The site on this target, a lysozyme inhibitor LprI-like N-terminal domain-containing protein from uncultured Sulfurovum sp., poses a problem of mixed chemistry. Its helices and loops put carboxylates and small polar groups alongside methionines, leucines and aromatic rings. A binder has to cover greasy surface while compensating any polar group it strips of water.

The target sequence: MKKTITLCLALLLGTSIYALAEGGIECKEDGTQMEMNKCAYDDFLRADRELNHIYQALRRAKRENILYLRNLRKAQKAWLVYRDADLDAQFSCEGGDLRSCFGSMYGLSLNSAKAELTNQRIKILREQLEEANL

The starting binder, a 116-residue nanobody: QVQLVESGGGLVRTGGSLRLSCAASGSTYIIFGTKWYRQAPGLQREWIATILARGRPFYASSVEGRFTGSRENEETVYLYLNNLEPEDTAVYYCEVAFKGGPGSYWGQGTQVTVSS

Predicted structure:
Amino acid sequence: MKKTITLCLALLLGTSIYALAEGGIECKEDGTQMEMNKCAYDDFLRADRELNHIYQALRRAKRENILYLRNLRKAQKAWLVYRDADLDAQFSCEGGDLRSCFGSMYGLSLNSAKAELTNQRIKILREQLEEANL
Amino acid sequence: QVQLVESGGGLVRTGGSLRLSCAASGSTYIIFGTKWYRQAPGLQREWIATILARGRPFYASSVEGRFTGSRENEETVYLYLNNLEPEDTAVYYCEVAFKGGPGSYWGQGTQVTVSS
Repeated sequence: MKKTITLCLALLLGTSIYALAEGGIECKEDGTQMEMNKCAYDDFLRADRELNHIYQALRRAKRENILYLRNLRKAQKAWLVYRDADLDAQFSCEGGDLRSCFGSMYGLSLNSAKAELTNQRIKILREQLEEANL
Repeated sequence: QVQLVESGGGLVRTGGSLRLSCAASGSTYIIFGTKWYRQAPGLQREWIATILARGRPFYASSVEGRFTGSRENEETVYLYLNNLEPEDTAVYYCEVAFKGGPGSYWGQGTQVTVSS
């Protein structure tokens, strides 16, 4: 069986030695590059959780408006596609070797950009939620 | 051909402030990320800050709250050094990664000297 992620994710996880149970990667802002990358990934995870929270709250506040709910779902799906496409554009790399194009800051930069885009969407939906609650 | 220039160092009294800049010249490359380092006499180079095109900045605990980095534009990054102490005396370097460019570039450094 092919391990389709072993070579690519070896950049982050697959090239890690077989870590002992106590040896996970933790976010340390003044740590190694891998520890800094974890900080940016955690930023994205927090933004993703908040986005899901706001999205569900908005659906609850608007639950009587079926047309709005249908259109909101369509908008959110389109936004997810847009976010990933925008990141692909920002991190375009002729020749396909991301390390050559972006150096050691690739993981940090990608996750930070993803968090920022997600936070921008949160702001938009929060404004709609606030209006719905007036 | 890309040249990376740090500037803004100088002599300042304890409690003073300086603004360092890290600028790319001779290029249309976009700065994607900047790391700041410093090296005091007789010591190893110390990472102090990372400034990204997007996302929050990162700081070493030794400078957090006193130093602030910002991206001025696609070609220039600043590091604001506030409430300087004699222990901040060092040569300050930036390491820059460009979108679409090979690897990372380093500048020549800029001297910061903090007197009592």

Numbering runs sequentially along each chain, not by an antibody scheme. All structures and binding effects here are computed, and would need experiments to confirm them.

## Design 1: Ser104 to Asp

The first swap is in the binder's CDR3. The starting nanobody cannot be placed reliably on the target, so its Ser104 has no contacts to describe. The prediction is that Asp strengthens binding, and this becomes the baseline. Asp104 rests against target Gly103 and Ser104 and hydrogen-bonds to that serine's backbone and side chain, suggesting that the carboxylate anchors CDR3 to this loop.

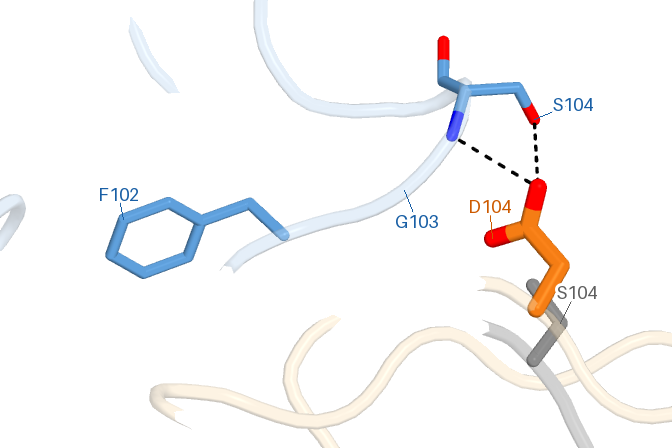
Binder Ser104 (gray) to Asp (orange), with target Phe102, Gly103 and Ser104 (blue). Here and below, any dashes link polar atoms that lie close in one sampled model; the description keeps to bonds found in a majority of the models.

## Design 2: Gly55 to Tyr

Gly55, in CDR2, only grazes target Ser112 and Glu116. With Tyr, the binder is expected to lose affinity relative to the baseline. The ring reaches target Ala40, Asp43 and Ser112, hydrogen-bonding to Asp43, but binder Arg54 loses its salt bridge to target Asp86. The bulk seems to shift the interface, costing more than it adds.

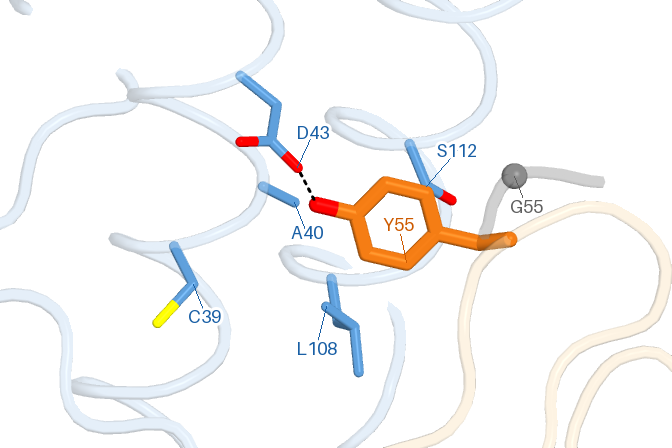
Binder Gly55 to Tyr, near target Ala40, Asp43 and Ser112.

## Design 3: Arg54 to Leu

Arg54, in CDR2, forms salt bridges with target Asp86 and Glu116, hydrogen-bonds to Gln90 and lies along Ala113 and Leu117. The computed call for Leu is a loss. It meets target Gln90, Phe91 and Ala113, but packing apparently cannot replace the charge pairing.

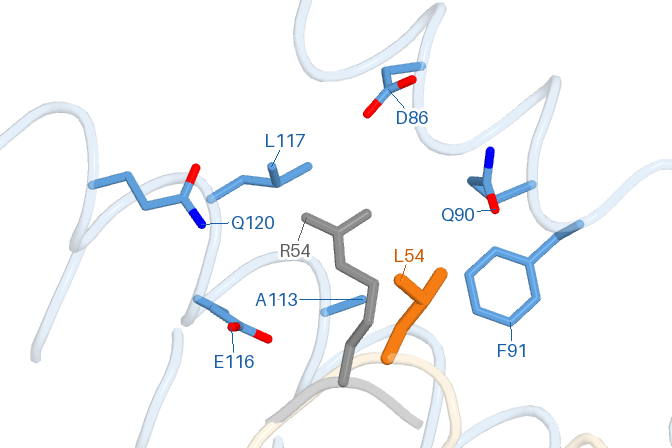
Binder Arg54 to Leu, near target Asp86, Gln90 and Glu116.

## Design 4: Leu52 to Val

Leu52, also in CDR2, leans on target Leu108. Relative to the baseline, Val is predicted to bind about the same, and Leu stays. Val still reaches Leu108, so a smaller aliphatic group seems sufficient.

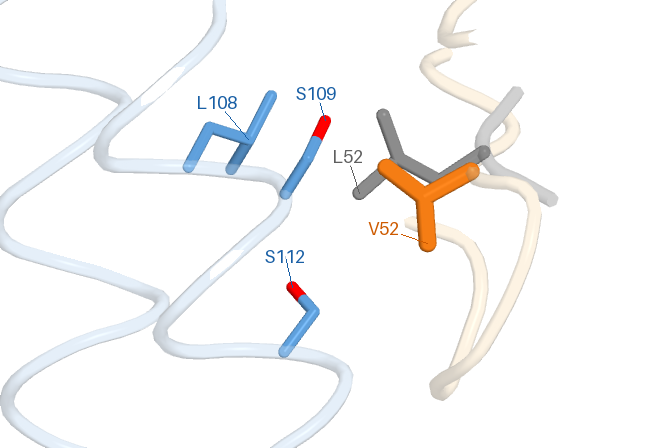
Binder Leu52 to Val, beside target Leu108, Ser109 and Ser112.

## Design 5: Arg54 to Leu and Lys99 to Arg

Binder Arg54 pairs with target Asp86 and Glu116, while Lys99 in CDR3 touches target Gln90 and Phe102. Together, the swaps are predicted to weaken binding. Arg99 keeps the lysine's partners, but Leu54 makes no salt bridges, which is again the likely cost.

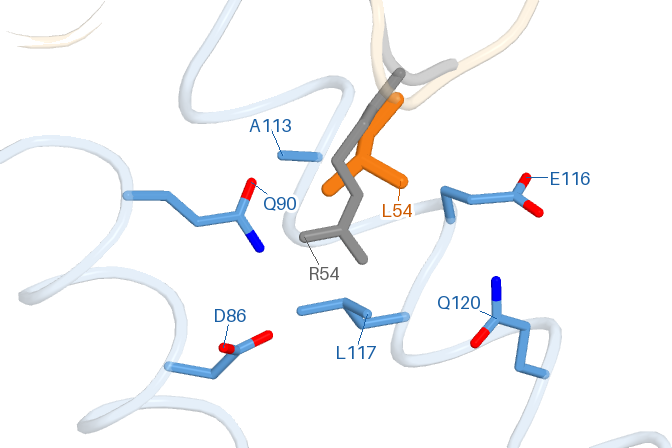
Binder Arg54 to Leu, with target Asp86, Ala113 and Glu116.

## Design 6: Phe98 to Asn

Phe98, in CDR3, only brushes target Cys101 and Phe102. After the swap to Asn, modelled affinity falls below the baseline's. Asn is just as peripheral, so its own contacts do not explain the loss. Binder Asp104 gives up some contacts, but lost the same ones harmlessly in design 4.

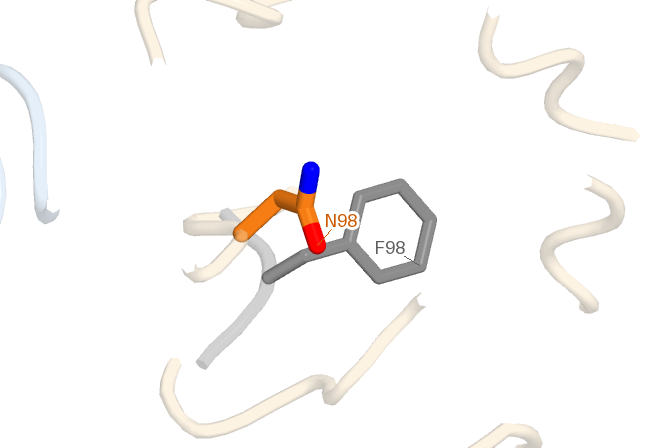
Binder Phe98 to Asn, with no target residue close enough to draw.

## Design 7: Leu52 to Asn and Ala97 to Tyr

Binder Leu52 sits on target Leu108, and Ala97 in CDR3 on target Met105. The computed call for this pair is a large loss, and no reliable complex emerges. Asn may suit a leucine partner poorly, or Tyr may not fit beside Met105; the two effects cannot be separated.

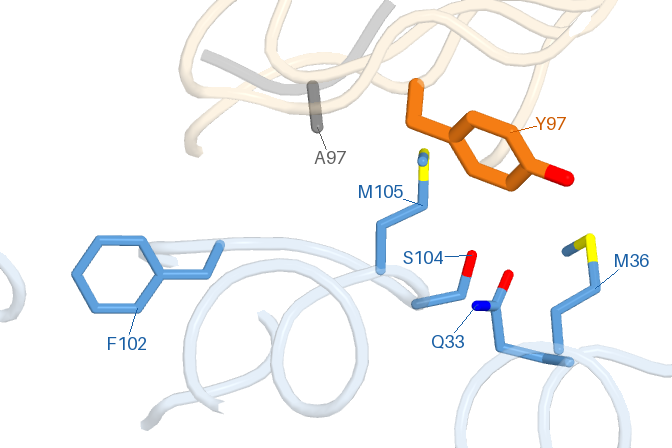
Binder Ala97 to Tyr, among target Gln33, Met36, Phe102 and Met105.

## Design 8: Arg54 to Gly

The binder's Arg54 side chain spans target Asp86, Gln90 and Glu116. Against the baseline, Gly is predicted to bind far worse, leaving the nanobody without a dependable placement. Leu at least kept some packing, whereas Gly presumably forfeits both packing and charge, and may loosen CDR2.

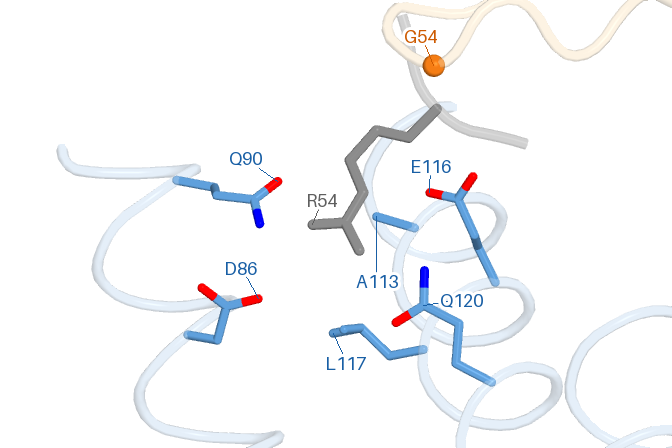
Binder Arg54 to Gly, laid onto the earlier design's pose near target Asp86, Gln90 and Glu116.

## Design 9: Phe58 to Val

Phe58, in CDR2, covers target Glu29, Ala40 and Leu108. The prediction is that Val leaves binding about unchanged, and Phe stays. Val keeps only Glu29, and binder Arg56 loses its salt bridge to that residue, so these contacts appear to contribute little.

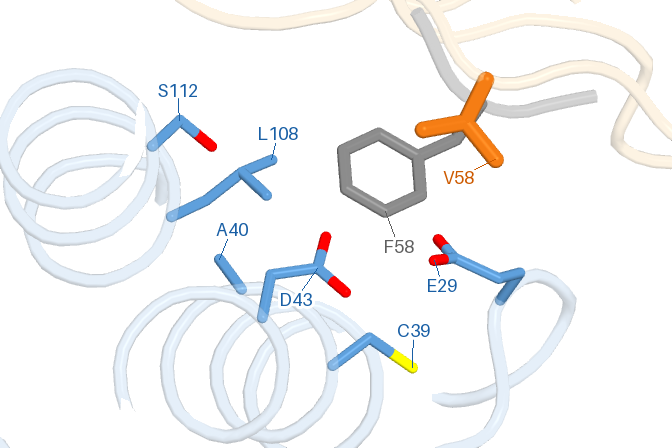
Binder Phe58 to Val, near target Glu29, Ala40 and Leu108.

## Design 10: Arg54 to Gly and Lys99 to Arg

In the baseline, binder Arg54 holds two target carboxylates, and binder Lys99 lies against target Gln90 and Phe102. After both swaps, a large drop in affinity is expected, with no trustworthy binding mode. Gly54 alone did the same, so Arg99 evidently offers no rescue.

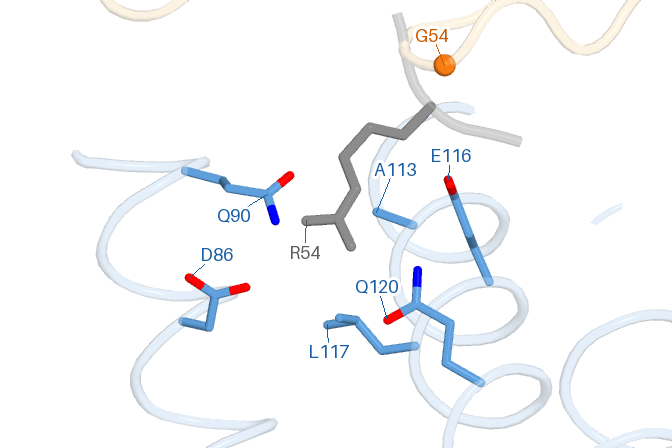
Binder Arg54 to Gly, with target Asp86, Gln90 and Glu116.

## Design 11: Arg54 to Phe

Besides its polar bonds, binder Arg54 has nonpolar contact with target Ala113 and Leu117. The modelled verdict on Phe is a loss. The ring finds target Gln90, Phe91 and Ala113, as Leu did, which suggests that bulk without charge is not enough.

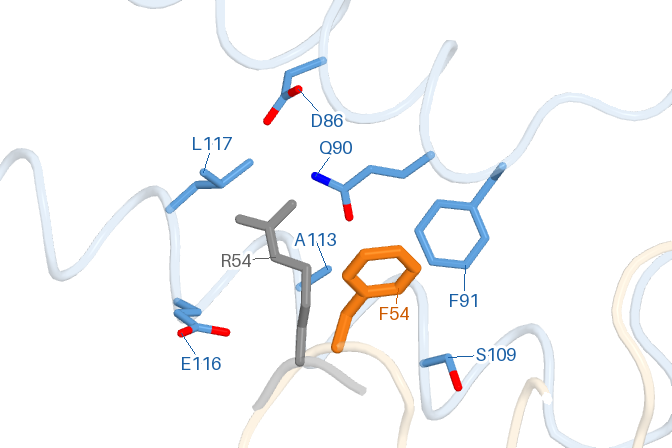
Binder Arg54 to Phe, near target Gln90, Phe91 and Ala113.

## Design 12: Phe32 to Tyr and Gly101 to Ser

Phe32, in CDR1, contacts target Phe91 and Ser109; Gly101, in CDR3, shares a backbone hydrogen bond with target Cys101. Relative to the baseline, the pair is predicted to bind far better, and both swaps carry forward. Tyr32 nestles against target Phe102, Met105 and Ser109 and hydrogen-bonds to the Gly103 backbone. Binder Ser101 hardly meets the target, and Asp104 keeps only its side-chain hydrogen bond. Tyrosine's mix of ring and hydroxyl plausibly suits this spot, but neither swap can be credited alone.

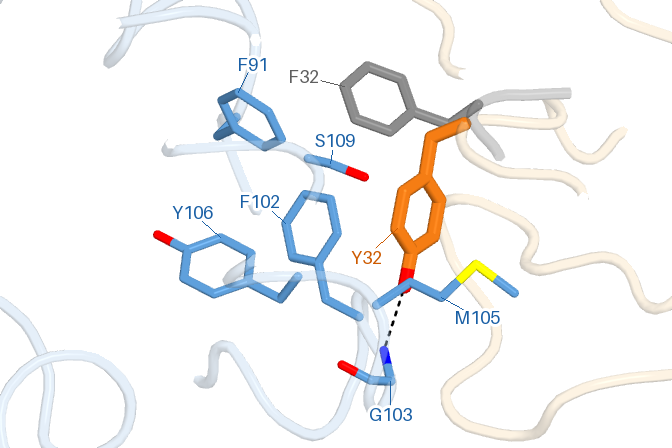
Binder Phe32 to Tyr, among target Phe102, Gly103, Met105 and Ser109.

## Design 13: Leu52 to Phe

In the new baseline, binder Leu52 still rests on target Leu108. Phe is predicted to weaken binding. It adds contact with target Ser109 and Ser112, but binder Arg54 loses packing against target Gln90, and binder Arg56 its bridge to target Glu29. The ring probably nudges CDR2 out of place.

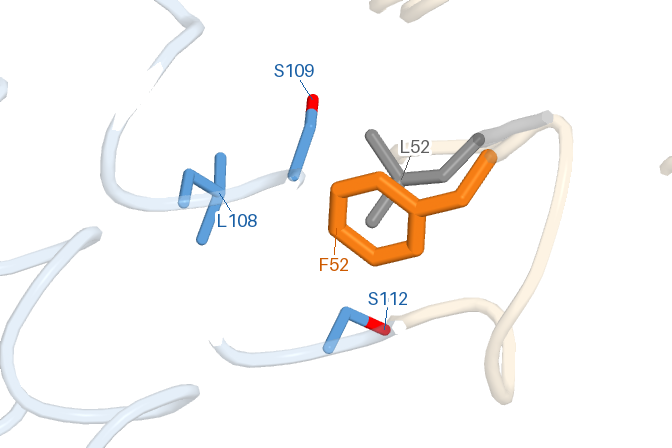
Binder Leu52 to Phe, beside target Leu108, Ser109 and Ser112.

## Design 14: Tyr32 to Thr

Binder Tyr32 engages target Phe102, Gly103, Met105 and Ser109. With Thr, computed affinity falls far below the baseline's. Thr only skims Phe102 and Ser109, the Gly103 bond disappears, and binder Glu95 and Ala97 come off target Met105. A hydroxyl seems of little use without the ring's reach and surface.

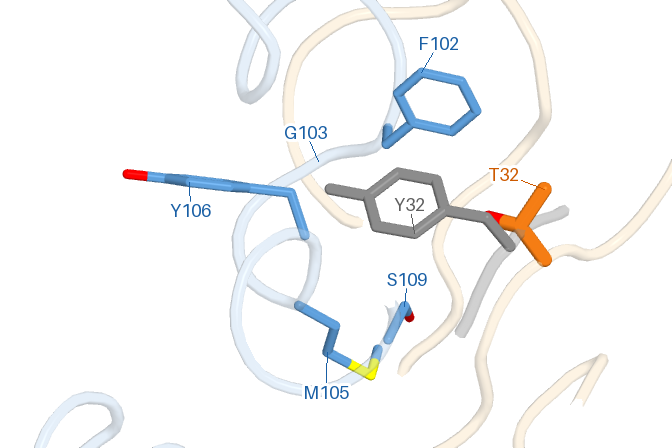
Binder Tyr32 to Thr, near target Phe102, Gly103 and Met105.

## Design 15: Tyr32 to Phe and Asp104 to Tyr

Binder Tyr32 and Asp104 hydrogen-bond to target Gly103 and Ser104, respectively. The computed call for changing both is a large loss. Phe32 still packs but cannot bond to Gly103, while Tyr104 keeps a bond to Ser104 and touches target Met105, which binder Glu95 and Ala97 leave. The missing hydroxyl, crowding at Met105, or both could be responsible.

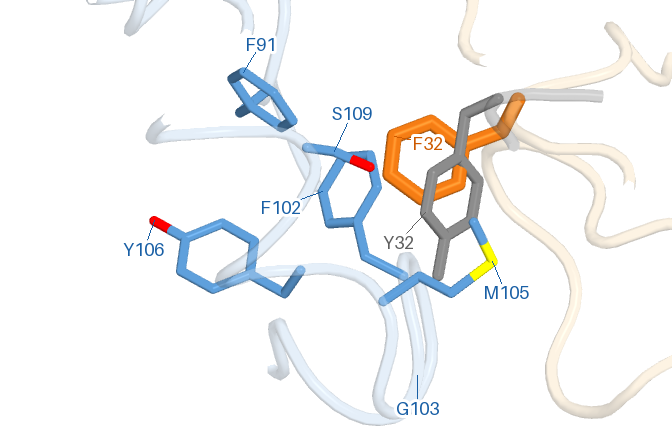
Binder Tyr32 to Phe, near target Phe91, Phe102, Gly103 and Met105.

## Design 16: Glu95 to Val and Phe98 to Val

In CDR3, Glu95 lies against target Met105, and Phe98 just reaches target Cys101. The double swap is expected to bind about as well as the baseline, and is not kept. Both valines make only glancing contact, so neither original side chain looks essential. Given design 6, position 98 may simply prefer a nonpolar residue.

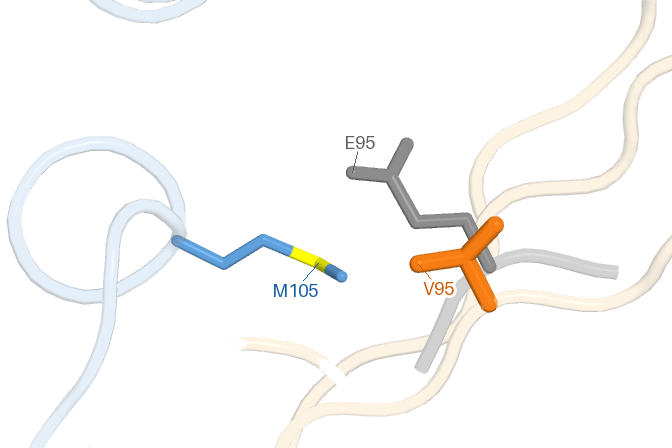
Binder Glu95 to Val, beside target Met105.

## Design 17: Gly33 to Ala

Gly33, in CDR1, scarcely reaches target Met105. The prediction is that Ala strengthens binding, and it is kept. The new methyl presses on Met105, probably filling a small gap, and binder Lys99 gains a hydrogen bond to the backbone of target Ser92.

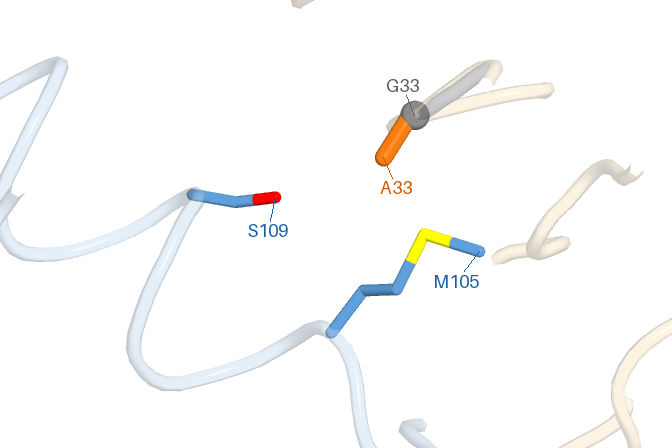
Binder Gly33 to Ala, beside target Met105 and Ser109.

## What the target asks of a binder

Design 17 is the best overall, predicted to bind far better than the start and with a confidently modelled interface. It carries Phe32 to Tyr, Gly33 to Ala, Gly101 to Ser and Ser104 to Asp.

Its sequence: QVQLVESGGGLVRTGGSLRLSCAASGSTYIIYATKWYRQAPGLQREWIATILARGRPFYASSVEGRFTGSRENEETVYLYLNNLEPEDTAVYYCEVAFKGSPGDYWGQGTQVTVSS

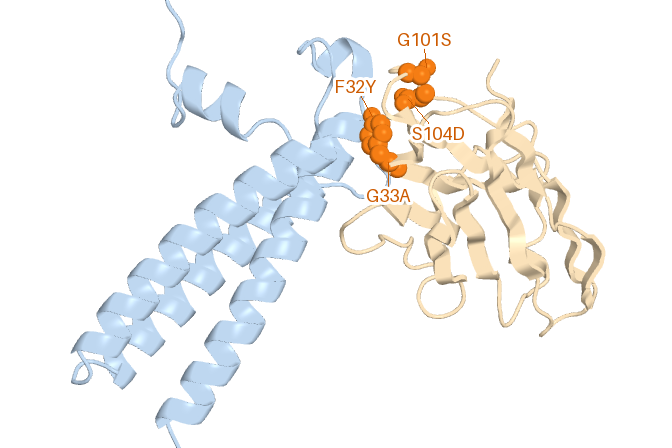
The final complex, with the target pale blue, the binder pale orange and the side chains that differ from the start as orange spheres.

The predictions favor a close fit around the target's Phe102 to Met105 stretch. On the binder, that means Tyr32 to pack and reach the target backbone, small nonpolar alanines at 33 and 97 against target Met105, and Asp104 to hydrogen-bond with target Ser104. They also favor the long, positively charged Arg54, which in the final model pairs with target Asp86 and bonds to Gln90, while the binder's Gly55 backbone bonds to target Glu116. Binder position 52 suits a modest aliphatic side chain against target Leu108, and positions 58, 95 and 98 appear to tolerate valine.

The predictions disfavor hydrophobic residues or glycine at binder position 54, a short side chain at 32, aromatic bulk at 52 or 55, and Asn at 98. Extra contacts at one position seem to help only when its neighbours can keep their important ones.